Side-chain replacements in an antibody Fv against a DsrE family protein

Target, a DsrE family protein from Nitrospirota (residues written without a prefix): MKRKVGFLLALPPNDPSAATVQGLAQAALQAGHEVYLYLIDEGVKNMPEAGYLALAREGAKVFVCAYGCQQHHVPTDSVDPAVSLCGLVVLSGLIDACDPFLSFT

Starting Fv (H: for heavy and L: for light, each chain numbered sequentially): VH: EVTLKESGPALVKPTQTLTLTCTFSGFSLSTSGVDAGWIRQPPGKALEWLANIYGYGYTGYNPSLKNRLTISKDTSKNQVVLTMTNMDPVDTATYYCARLDQVVFAVWGQGTMVTVSS VL: DIQMTQSPSSLSASVGDRVTITCLASEDILEFLAWYQQKPGKAPKLLIYAADTLESGVPSRFSGSGSGTDYTLTISSLQPEDFATYYCQQYFHPPWTFGGGTKVEIK

This is the structural model for those sequences.
């Protein structure tokens, strides 16, 4: 059954959760699910990582907290056009719409 | 009450660079993280998003026009500025600036008509 | 890119009529949809955001509904000042895209 699978990632690339989220998102895409990934806090640092860019290009909808990018000095010239620069209103909508929604904080 | 007003040339020749300015009144760009954007509308046609600038200076561009557009803030003049290079007659449109409230274009300027012709 | 298709492209109605405008998204936009009203020679005005939430100061005869890919703007009792073109817009994922518009004409 096709589902909307959501991920919230607040941890940086060197945290094991970043590899876990990448793997789970990849597997969900391969299983035919819709994948939504919200990067917040230090998780915004994952945005320029090749694995995360590949997820976006493979059909995952990737969202990045604009405030987090400012705080963690993630430059806008590294934002892939397939990535949405957004705020917390979008996160609340993703939490409501996705089943499951998995948080990695 | 916040208002926005676009200004710039009404006529631009092909290949020239267009510079449009959006001036905020009733609000200071220097004191808060204001999100703003530019949208255009060719005569009799639908609206087309051009660019956004977010409160801390981060920018997003319509990818079909990305190499032609630059959006910036001039906080000393309380302005958001759009630059569009290599203008062509198909770029003839009314250009609007707007303030984003939670990613929605909540407050619009009156628009400025830009004609691109020889 | 998320394509937004509006229907009808135009309609004529009488004062007091119930008017319905449809907006179809090419993929699920999770109710991140706005409706704008544009009168001739004027800038667009935000009517509705989040698919169903009225912007402050918008008359209660306007309502929005829908989910997934299918969204509707309804004017419950059309007034003379409602002569305008209406646009939907998704704000779920960039590029931000608008529908082609629906022109509402008063008979």
């Amino acid at each position: 059954m096709k589902r909307k699978v959501g991920f919230l990632l607040a941890l940086p690339p060197n945290d094991p959760s970043a590899a876990t989220v990448q793997g789970l998102a990849q597997a969900a895409l391969q299983a035919g699910h819709e994948v939504y990934l919200y990067l917040i806090d230090e998780g915004v640092k994952n945005m320029p990582e090749a694995g995360y860019l590949a997820l976006a290009r493979e059909g995952a909808k990737v969202f990045v907290c604009a405030y987090g990018c400012q705080q963690h000095h993630v430059p806008t010239d590294s934002v892939d056009p397939a990535v949405s620069l957004c705020g917390l209103v979008v996160l609340s909508g993703l939490i409501d719409a996705c089943d499951p929604f998995l948080s990695f904080t | 009450e916040v208002t926005l007003k676009e200004s710039g040339p009404a006529l631009v020749k092909p290949t020239q660079t267009l510079t449009l300015t959006c001036t905020f009144s009733g609000f200071s760009l220097s004191t808060s993280g204001v999100d703003a954007g530019w949208i255009r509308q060719p005569p009799g046609k639908a609206l087309e998003w051009l660019a956004n600038i977010y409160g801390y200076g981060y920018t997003g561009y319509n990818p079909s026009l990305k190499n032609r557009l630059t959006i910036s803030k001039d906080t000393s003049k309380n302005q958001v500025v759009l630059t569009m290079t290599n203008m062509d007659p198909v770029d003839t449109a009314t250009y609007y600036c707007a303030r984003l409230d939670q990613v929605v274009f909540a407050v619009w300027g009156q628009g400025t008509m830009v004609t691109v012709s020889s | 890119d998320i394509q937004m298709t509006q229907s009808p492209s135009s309609l004529s109605a009488s004062v007091g009529d119930r008017v319905t405008i449809t907006c179809l998204a090419s993929e699920d936009i999770l109710e991140f949809l706005a409706w704008y009203q544009q009168k001739p020679g004027k800038a667009p005005k935000l009517l509705i955001y989040a698919a169903d939430t009225l912007e402050s100061g918008v008359p209660s005869r306007f309502s929005g509904s829908g989910s997934g890919t299918d969204y509707t703007l309804t004017i419950s009792s059309l007034q003379p000042e409602d002569f305008a073109t209406y646009y939907c817009q998704q704000y779920f994922h960039p590029p931000w895209t608008f529908g082609g518009g629906t022109k509402v004409e008063i008979k």

The structures and all effects on binding come from a structure prediction model, so they are presumably sensible estimates, but none has been measured.

Step 1. In the starting design, the first incumbent, H:Y56 rests on the target's helical Y67 and Q70, while L:F92 lies against Y36, F63 and L94. What does H:Y56L/L:F92Y do? Prediction: The modelled interaction gets weaker, and the incumbent stays. The variant has no reliable pose. Removing a ring beside the helix or adding a hydroxyl to a largely hydrophobic patch could each be costly.

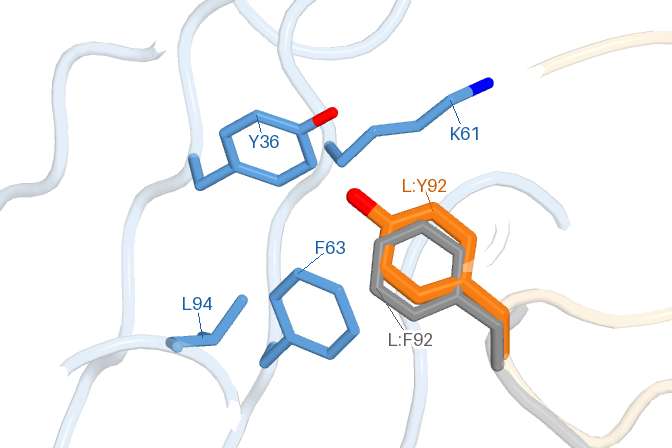
L:F92Y overlaid on the earlier pose near Y36, K61, F63 and L94, with the old side chain gray, the new one orange and target residues blue. Throughout, dashed lines are the polar contacts of just the one model drawn; the text goes by what most predictions agree on, which may be fewer bonds.

Step 2. H:Y54 contacts L85, and L:F92 contacts Y36, F63 and L94. How does H:Y54I/L:F92L, which makes both aliphatic, compare? Prediction: It comes out far ahead and becomes the incumbent. H:I54 only grazes A66 and L85, while L:L92 sits against K61 and F63. Backbone hydrogen bonds appear from H:Y56 to Q70 and from H:Q102 to G87, although H:Y58 loses its bond to Q70. Smaller side chains may let the loops settle better, but neither replacement can be credited alone.

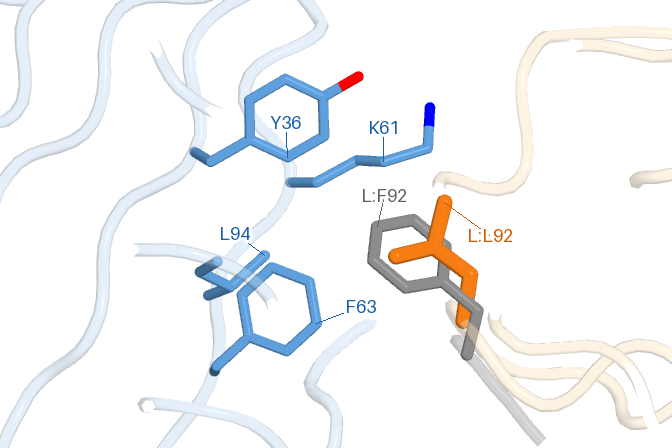
L:F92L beside Y36, K61, F63 and L94.

Step 3. Three binder residues hydrogen-bond to the target's backbone: H:Y58 at C69 and V74, H:Q102 at G87, and L:H93 at V62 and A82. What follows from H:Y58F/H:Q102R/L:H93S? Prediction: The set is predicted to weaken binding greatly, and no dependable pose emerges. Phenylalanine lacks the hydroxyl, arginine adds length and charge, and serine has little reach, so any of them might disturb the fit.

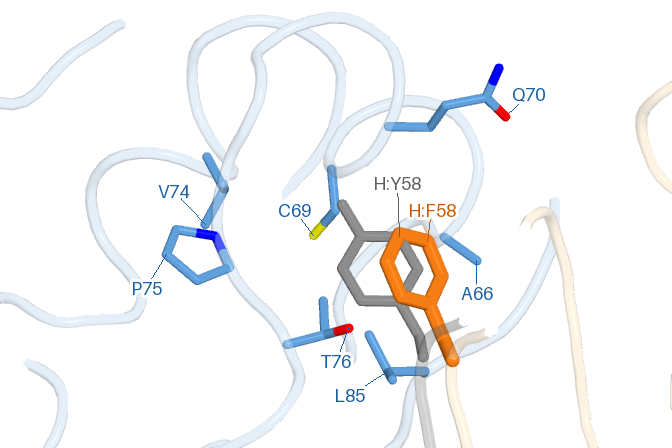
H:Y58F with C69, Q70, V74, T76 and L85.

Step 4. H:V103 lightly brushes L85, C86 and V90, and L:H93 lies on K61 and F63 besides making its backbone bonds. Where does H:V103D/L:H93L place? Prediction: It falls behind the incumbent. H:D103 skims C86, G87, V89 and V90. L:L93 keeps K61 and F63 without the hydrogen bonds, H:Q102 loses its bond to G87, and L:L92 leaves K61. These changes do not reveal which replacement is responsible.

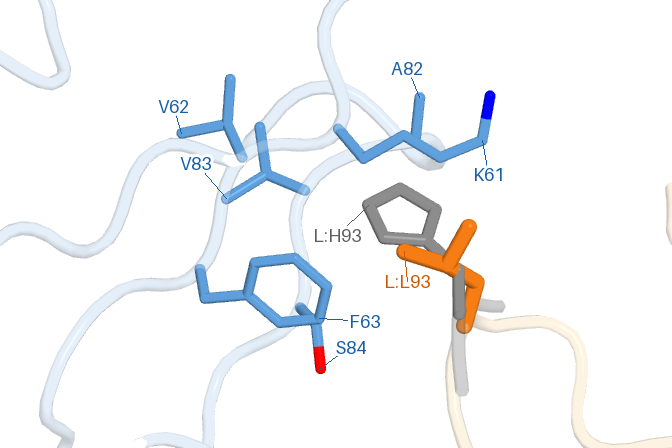
L:H93L among K61, V62, F63 and A82.

Step 5. H:G57 just reaches T76, H:Y58 spreads over a patch including C69, V74 and L85, and L:H93 adjoins K61 and F63. What is the effect of H:G57I/H:Y58F/L:H93R? Prediction: The modelled interaction becomes much weaker, and the Fv cannot be placed with confidence. Possible causes include a loop strained by losing glycine, the missing tyrosine hydroxyl, and repulsion between arginine and K61.

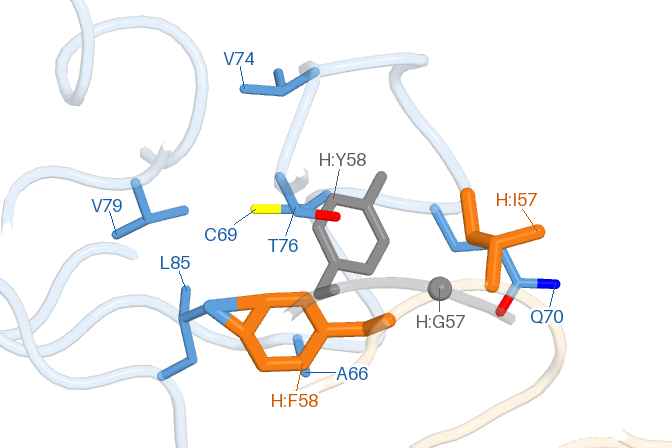
H:G57I/H:Y58F near C69, Q70, V74, T76 and V79.

Step 6. H:Q102 bonds to the G87 backbone and touches V89, while L:D28 forms a salt bridge with K4. How does H:Q102M/L:D28E fare? Prediction: It comes out far behind, with no trustworthy pose. Methionine is close to glutamine in size but cannot donate a side-chain hydrogen bond, and glutamate holds aspartate's charge farther out. Either difference may matter.

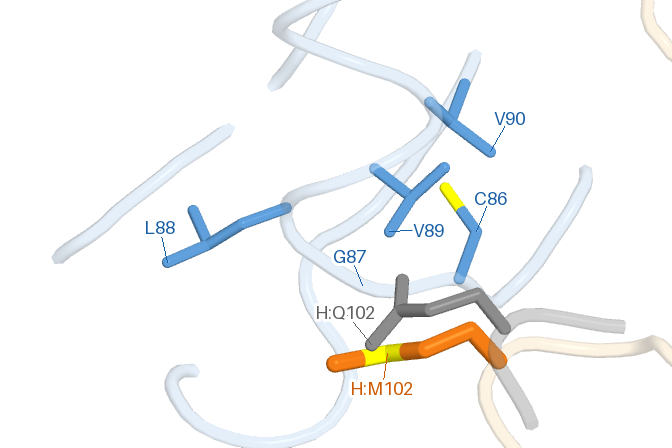
H:Q102M beside G87, V89 and V90.

Step 7. H:I54 grazes A66 and L85, H:V103 brushes L85, C86 and V90, and L:H93 meets K61, F63 and the backbone of V62 and A82. What happens with H:I54Y/H:V103D/L:H93I? Prediction: The trio is predicted to strengthen binding and becomes the incumbent. The pose shifts, with H:D103 against V89, L:I93 against F63 and the restored H:Y54 making no lasting contact. H:Y56 gains A66 and Y67, and H:Y58 trades C69 for A66. Step 4 also contains H:V103D, so the difference lies at H:54, L:93 or both. Isoleucine's branching may suit the strand surface better than leucine's.

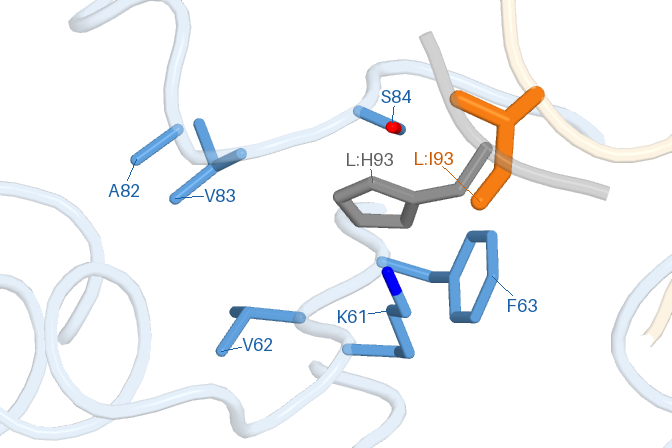
L:H93I with K61, F63, A82 and S84.

Step 8. H:Y56 now rests on A66 and Y67 with a backbone hydrogen bond to Q70, and L:I93 lies on F63. What does H:Y56D/L:I93T change? Prediction: Modelled binding weakens sharply. H:D56 retains only Y67, while L:T93 still touches F63. Both new side chains are smaller and more polar, so they probably cover these aromatic surfaces less well.

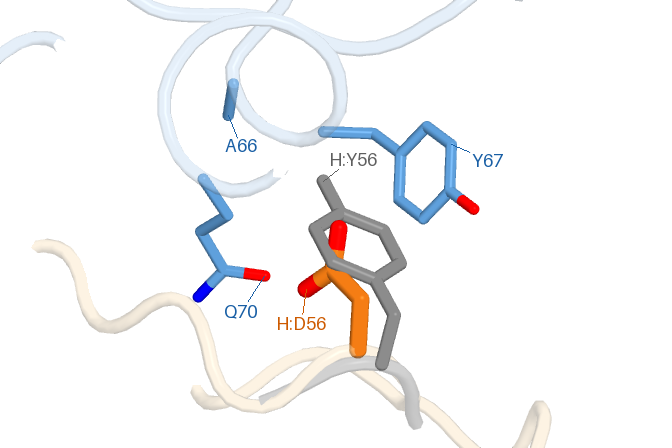
H:Y56D against A66, Y67 and Q70.

Step 9. H:D103 touches V89, and L:L30 sits among K4, Y36 and A97. How does H:D103L/L:L30Y compare with the incumbent? Prediction: It lands far behind and lacks a reliable pose. Tyrosine may be too bulky for the space around L:30. Leucine seems a natural partner for V89, but its own effect cannot be separated here.

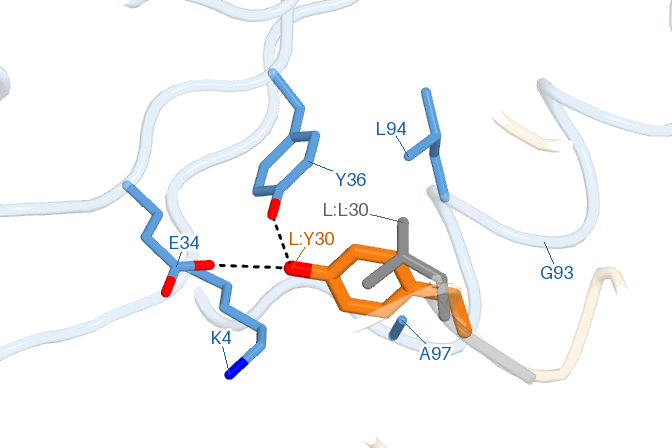
L:L30Y among K4, E34, Y36 and A97.

Step 10. L:I93 contacts F63, and its neighbour L:P94 skims S84 and L85. Which way does L:I93V/L:P94G move the result? Prediction: The pair is predicted to weaken binding. L:V93 keeps F63, and L:G94 makes a backbone hydrogen bond with S84. That bond may fail to repay the smaller hydrophobic surface or the flexibility of a loop with glycine in place of proline.

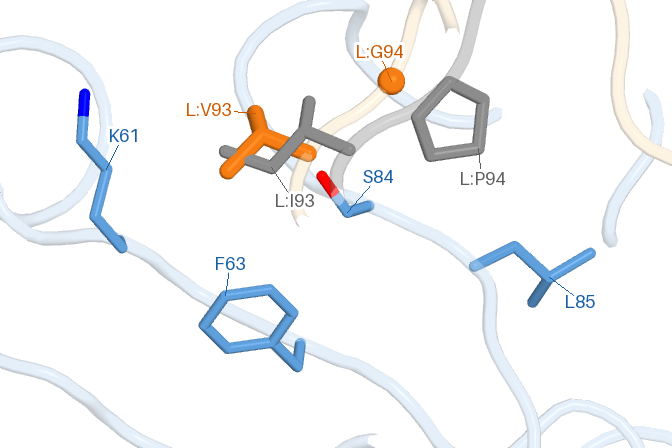
L:I93V/L:P94G beside K61, F63, S84 and L85.

Step 11. H:Y56 meets the helix at A66, Y67 and Q70, while L:E27 forms a salt bridge with K61. What comes of H:Y56N/L:E27W? Prediction: The modelled interaction gets far weaker, leaving the pose uncertain. Asparagine offers much less surface than tyrosine, and tryptophan cannot form a salt bridge, so two separate footholds may be lost together.

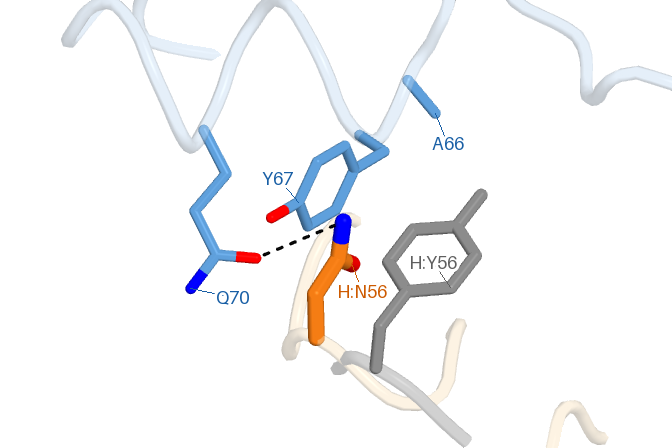
H:Y56N near A66, Y67 and Q70.

Step 12. H:Y56 covers A66 and Y67, L:D28 pairs with K4 close to the like-charged E34, and L:L92 touches F63. How does H:Y56M/L:D28W/L:L92I do? Prediction: It finishes far behind in the prediction, without a dependable pose. Any relief of repulsion from E34 is apparently outweighed, perhaps by the loss of the charge facing K4, the bulk of tryptophan or altered packing at the other two sites.

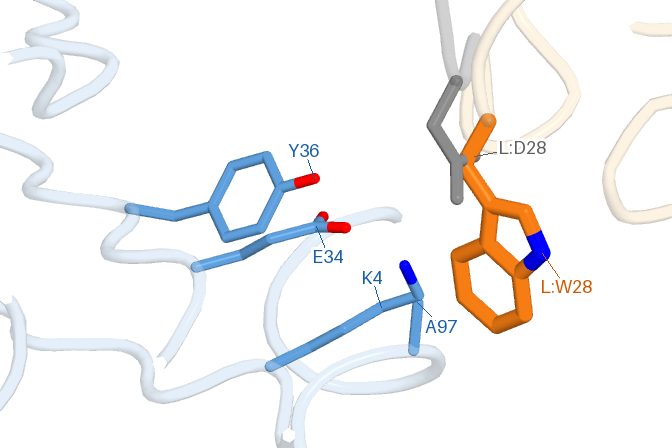
L:D28W with K4, E34, Y36 and A97.

Step 13. H:Q102 leans on V89, and L:I93 on F63. What is expected of H:Q102R/L:I93S? Prediction: Binding is predicted to weaken greatly. H:R102 hardly reaches V89, L:S93 leaves F63 and only grazes S84, and L:L30 loses A97. Serine is probably too small to cover F63, and arginine may sit poorly by a hydrophobic helix. Both replacements also occur in step 3, so their effects remain entangled.

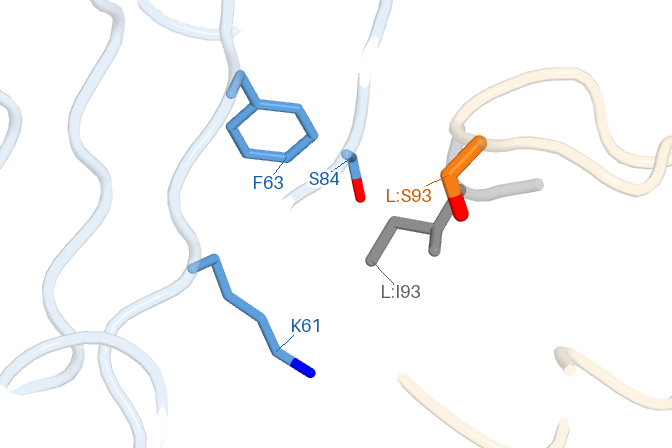
L:I93S beside K61, F63 and S84.

Step 14. L:D28 pairs with K4, L:F32 lies over V89, V90 and G93, and L:P94 brushes S84 and L85. Where does L:D28T/L:F32R/L:P94I stand? Prediction: The variant trails far behind the incumbent. L:T28 has no salt bridge, L:R32 keeps only a faint contact with G93, and H:Y56 loses A66. L:I94 gains L85 and L:I93 gains K61, which seems too little to offset the lost charge pair and helix coverage.

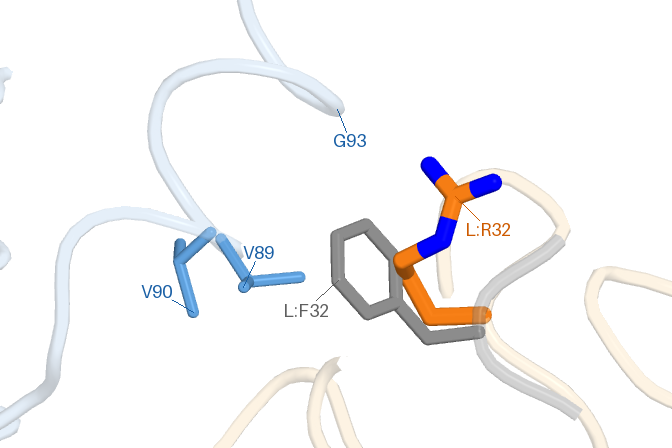
L:F32R over V89, V90 and G93.

Step 15. The ring of H:Y56 rests on A66 and Y67, and that of L:F32 on V89, V90 and G93. What does H:Y56F/L:F32D do? Prediction: The modelled interaction gets weaker. In a shifted pose, H:F56 lies against Q70 and keeps its backbone bond, while L:D32 touches only V90. Aspartate is probably a poor match for that nonpolar surface. H:Y54 now contacts A66 and L85 and bonds to the L85 backbone, which may cushion the loss.

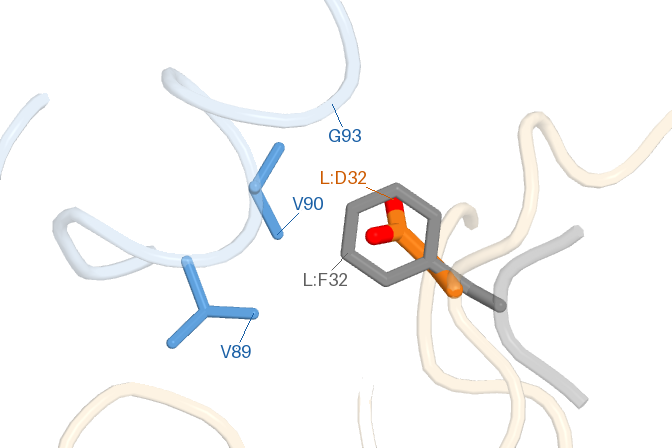
L:F32D near V89, V90 and G93.

Step 16. H:Q102 adjoins V89, and L:L30 contacts K4, Y36 and A97. How does H:Q102L/L:L30D turn out? Prediction: It comes out far behind, and no pose can be trusted. Although aspartate could pair with K4, it removes hydrophobic surface and adds negative charge near L:D28 and the target's E34. Losing the amide at H:102 may also contribute.

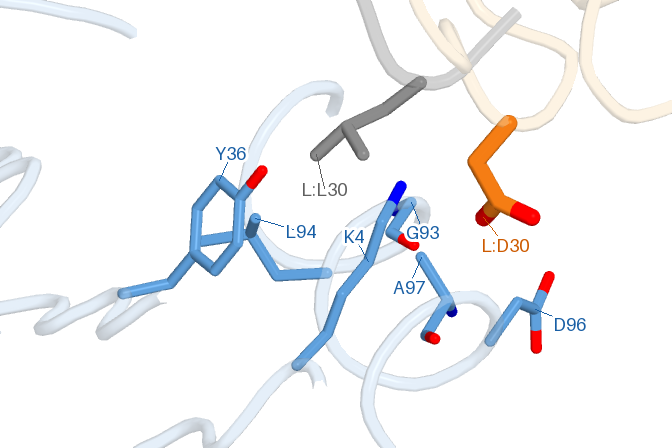
L:L30D among K4, Y36, D96 and A97.

Step 17. L:L30 meets K4, Y36 and A97, while nearby L:F32 covers V89, V90 and G93. What results from L:L30Y/L:F32L, which exchanges their aliphatic and aromatic character? Prediction: The exchange is predicted to weaken binding severely, with no reliable placement of the Fv. As in step 9, tyrosine may crowd its site, and leucine may cover the helix less fully than a flat ring.

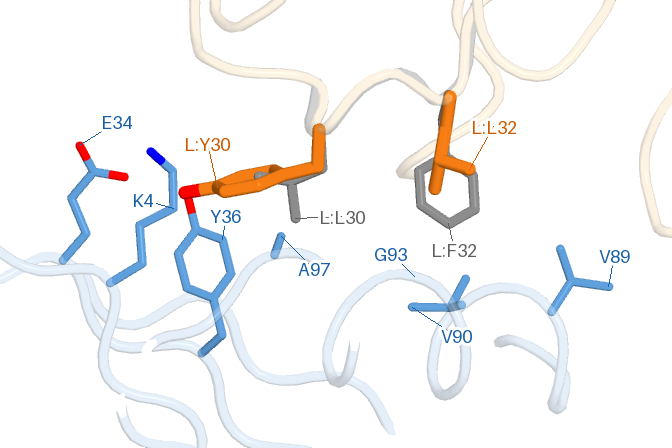
L:L30Y/L:F32L overlaid on the earlier pose, with K4, Y36, V89, V90, G93 and A97.

Step 18. H:Y56 engages A66, Y67 and Q70, H:L100 has no persistent target contact, and H:Q102 touches V89. What is the effect of H:Y56D/H:L100R/H:Q102F? Prediction: Modelled binding is much weaker. The pose shifts, putting H:D56 on Q70, H:R100 faintly against L85 and H:F102 on V89. H:Y58 gains bonds to the C69 and V74 backbone but leaves A66, and H:D103 leaves V89. Lost aromatic packing, as in step 8, or poorly accommodated charges could explain the result.

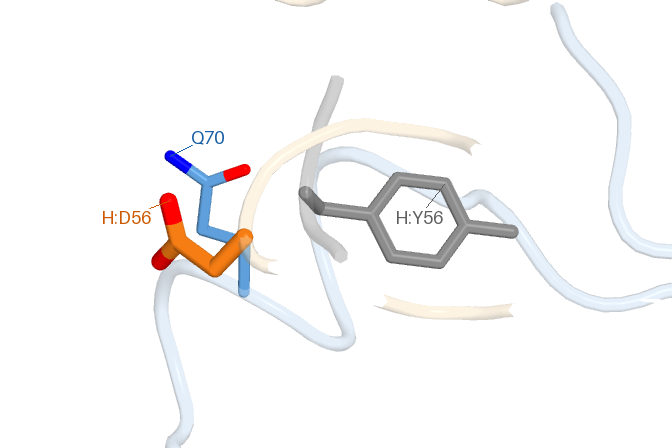
H:Y56D beside Q70, with the earlier binder overlaid on the new pose.

The best design overall is the incumbent from step 7, which comes out far ahead of the start in the prediction and has a confidently modelled interface. It carries H:V103D/L:F92L/L:H93I, with H:54 back at its starting tyrosine.

Final Fv: VH: EVTLKESGPALVKPTQTLTLTCTFSGFSLSTSGVDAGWIRQPPGKALEWLANIYGYGYTGYNPSLKNRLTISKDTSKNQVVLTMTNMDPVDTATYYCARLDQDVFAVWGQGTMVTVSS VL: DIQMTQSPSSLSASVGDRVTITCLASEDILEFLAWYQQKPGKAPKLLIYAADTLESGVPSRFSGSGSGTDYTLTISSLQPEDFATYYCQQYLIPPWTFGGGTKVEIK

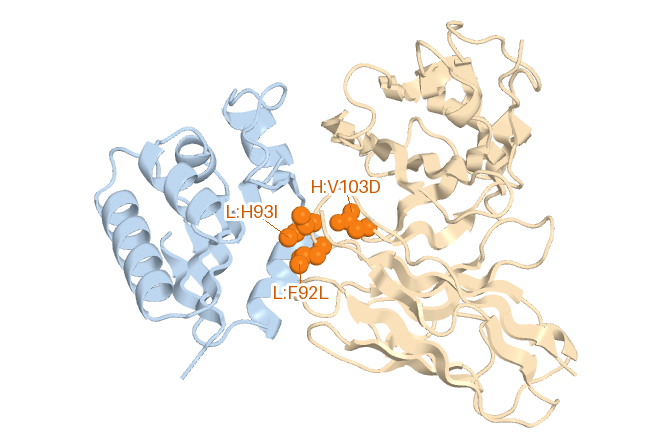
The whole final complex, with the target pale blue, the binder pale orange and the side chains that differ from the start as orange spheres.

Against this target, the predictions favor medium-sized aliphatic side chains in CDR-L3, where L:L92 and L:I93 both rest on the strand residue F63. In CDR-L1 they favor leucine at L:30 among K4, Y36 and A97, and a phenyl ring at L:32 over V89, V90 and G93. The acids L:E27 and L:D28 complement this packing by pairing with K61 and K4.

On the heavy chain, the predictions favor tyrosines in CDR-H2, with H:Y56 on A66 and Y67 and H:Y58 on A66 and L85. In CDR-H3, the polar H:Q102 and H:D103 both meet V89, and no variant that makes either more hydrophobic comes out ahead.

The predictions disfavor variants with small polar residues at H:56 or L:93, a charge at L:32, tyrosine or aspartate at L:30, arginine at H:102, or no acid facing one of the two lysines. New hydrogen bonds do not by themselves ensure stronger modelled binding. Because every step combines replacements, these preferences are better supported as combinations than as rules for single residues.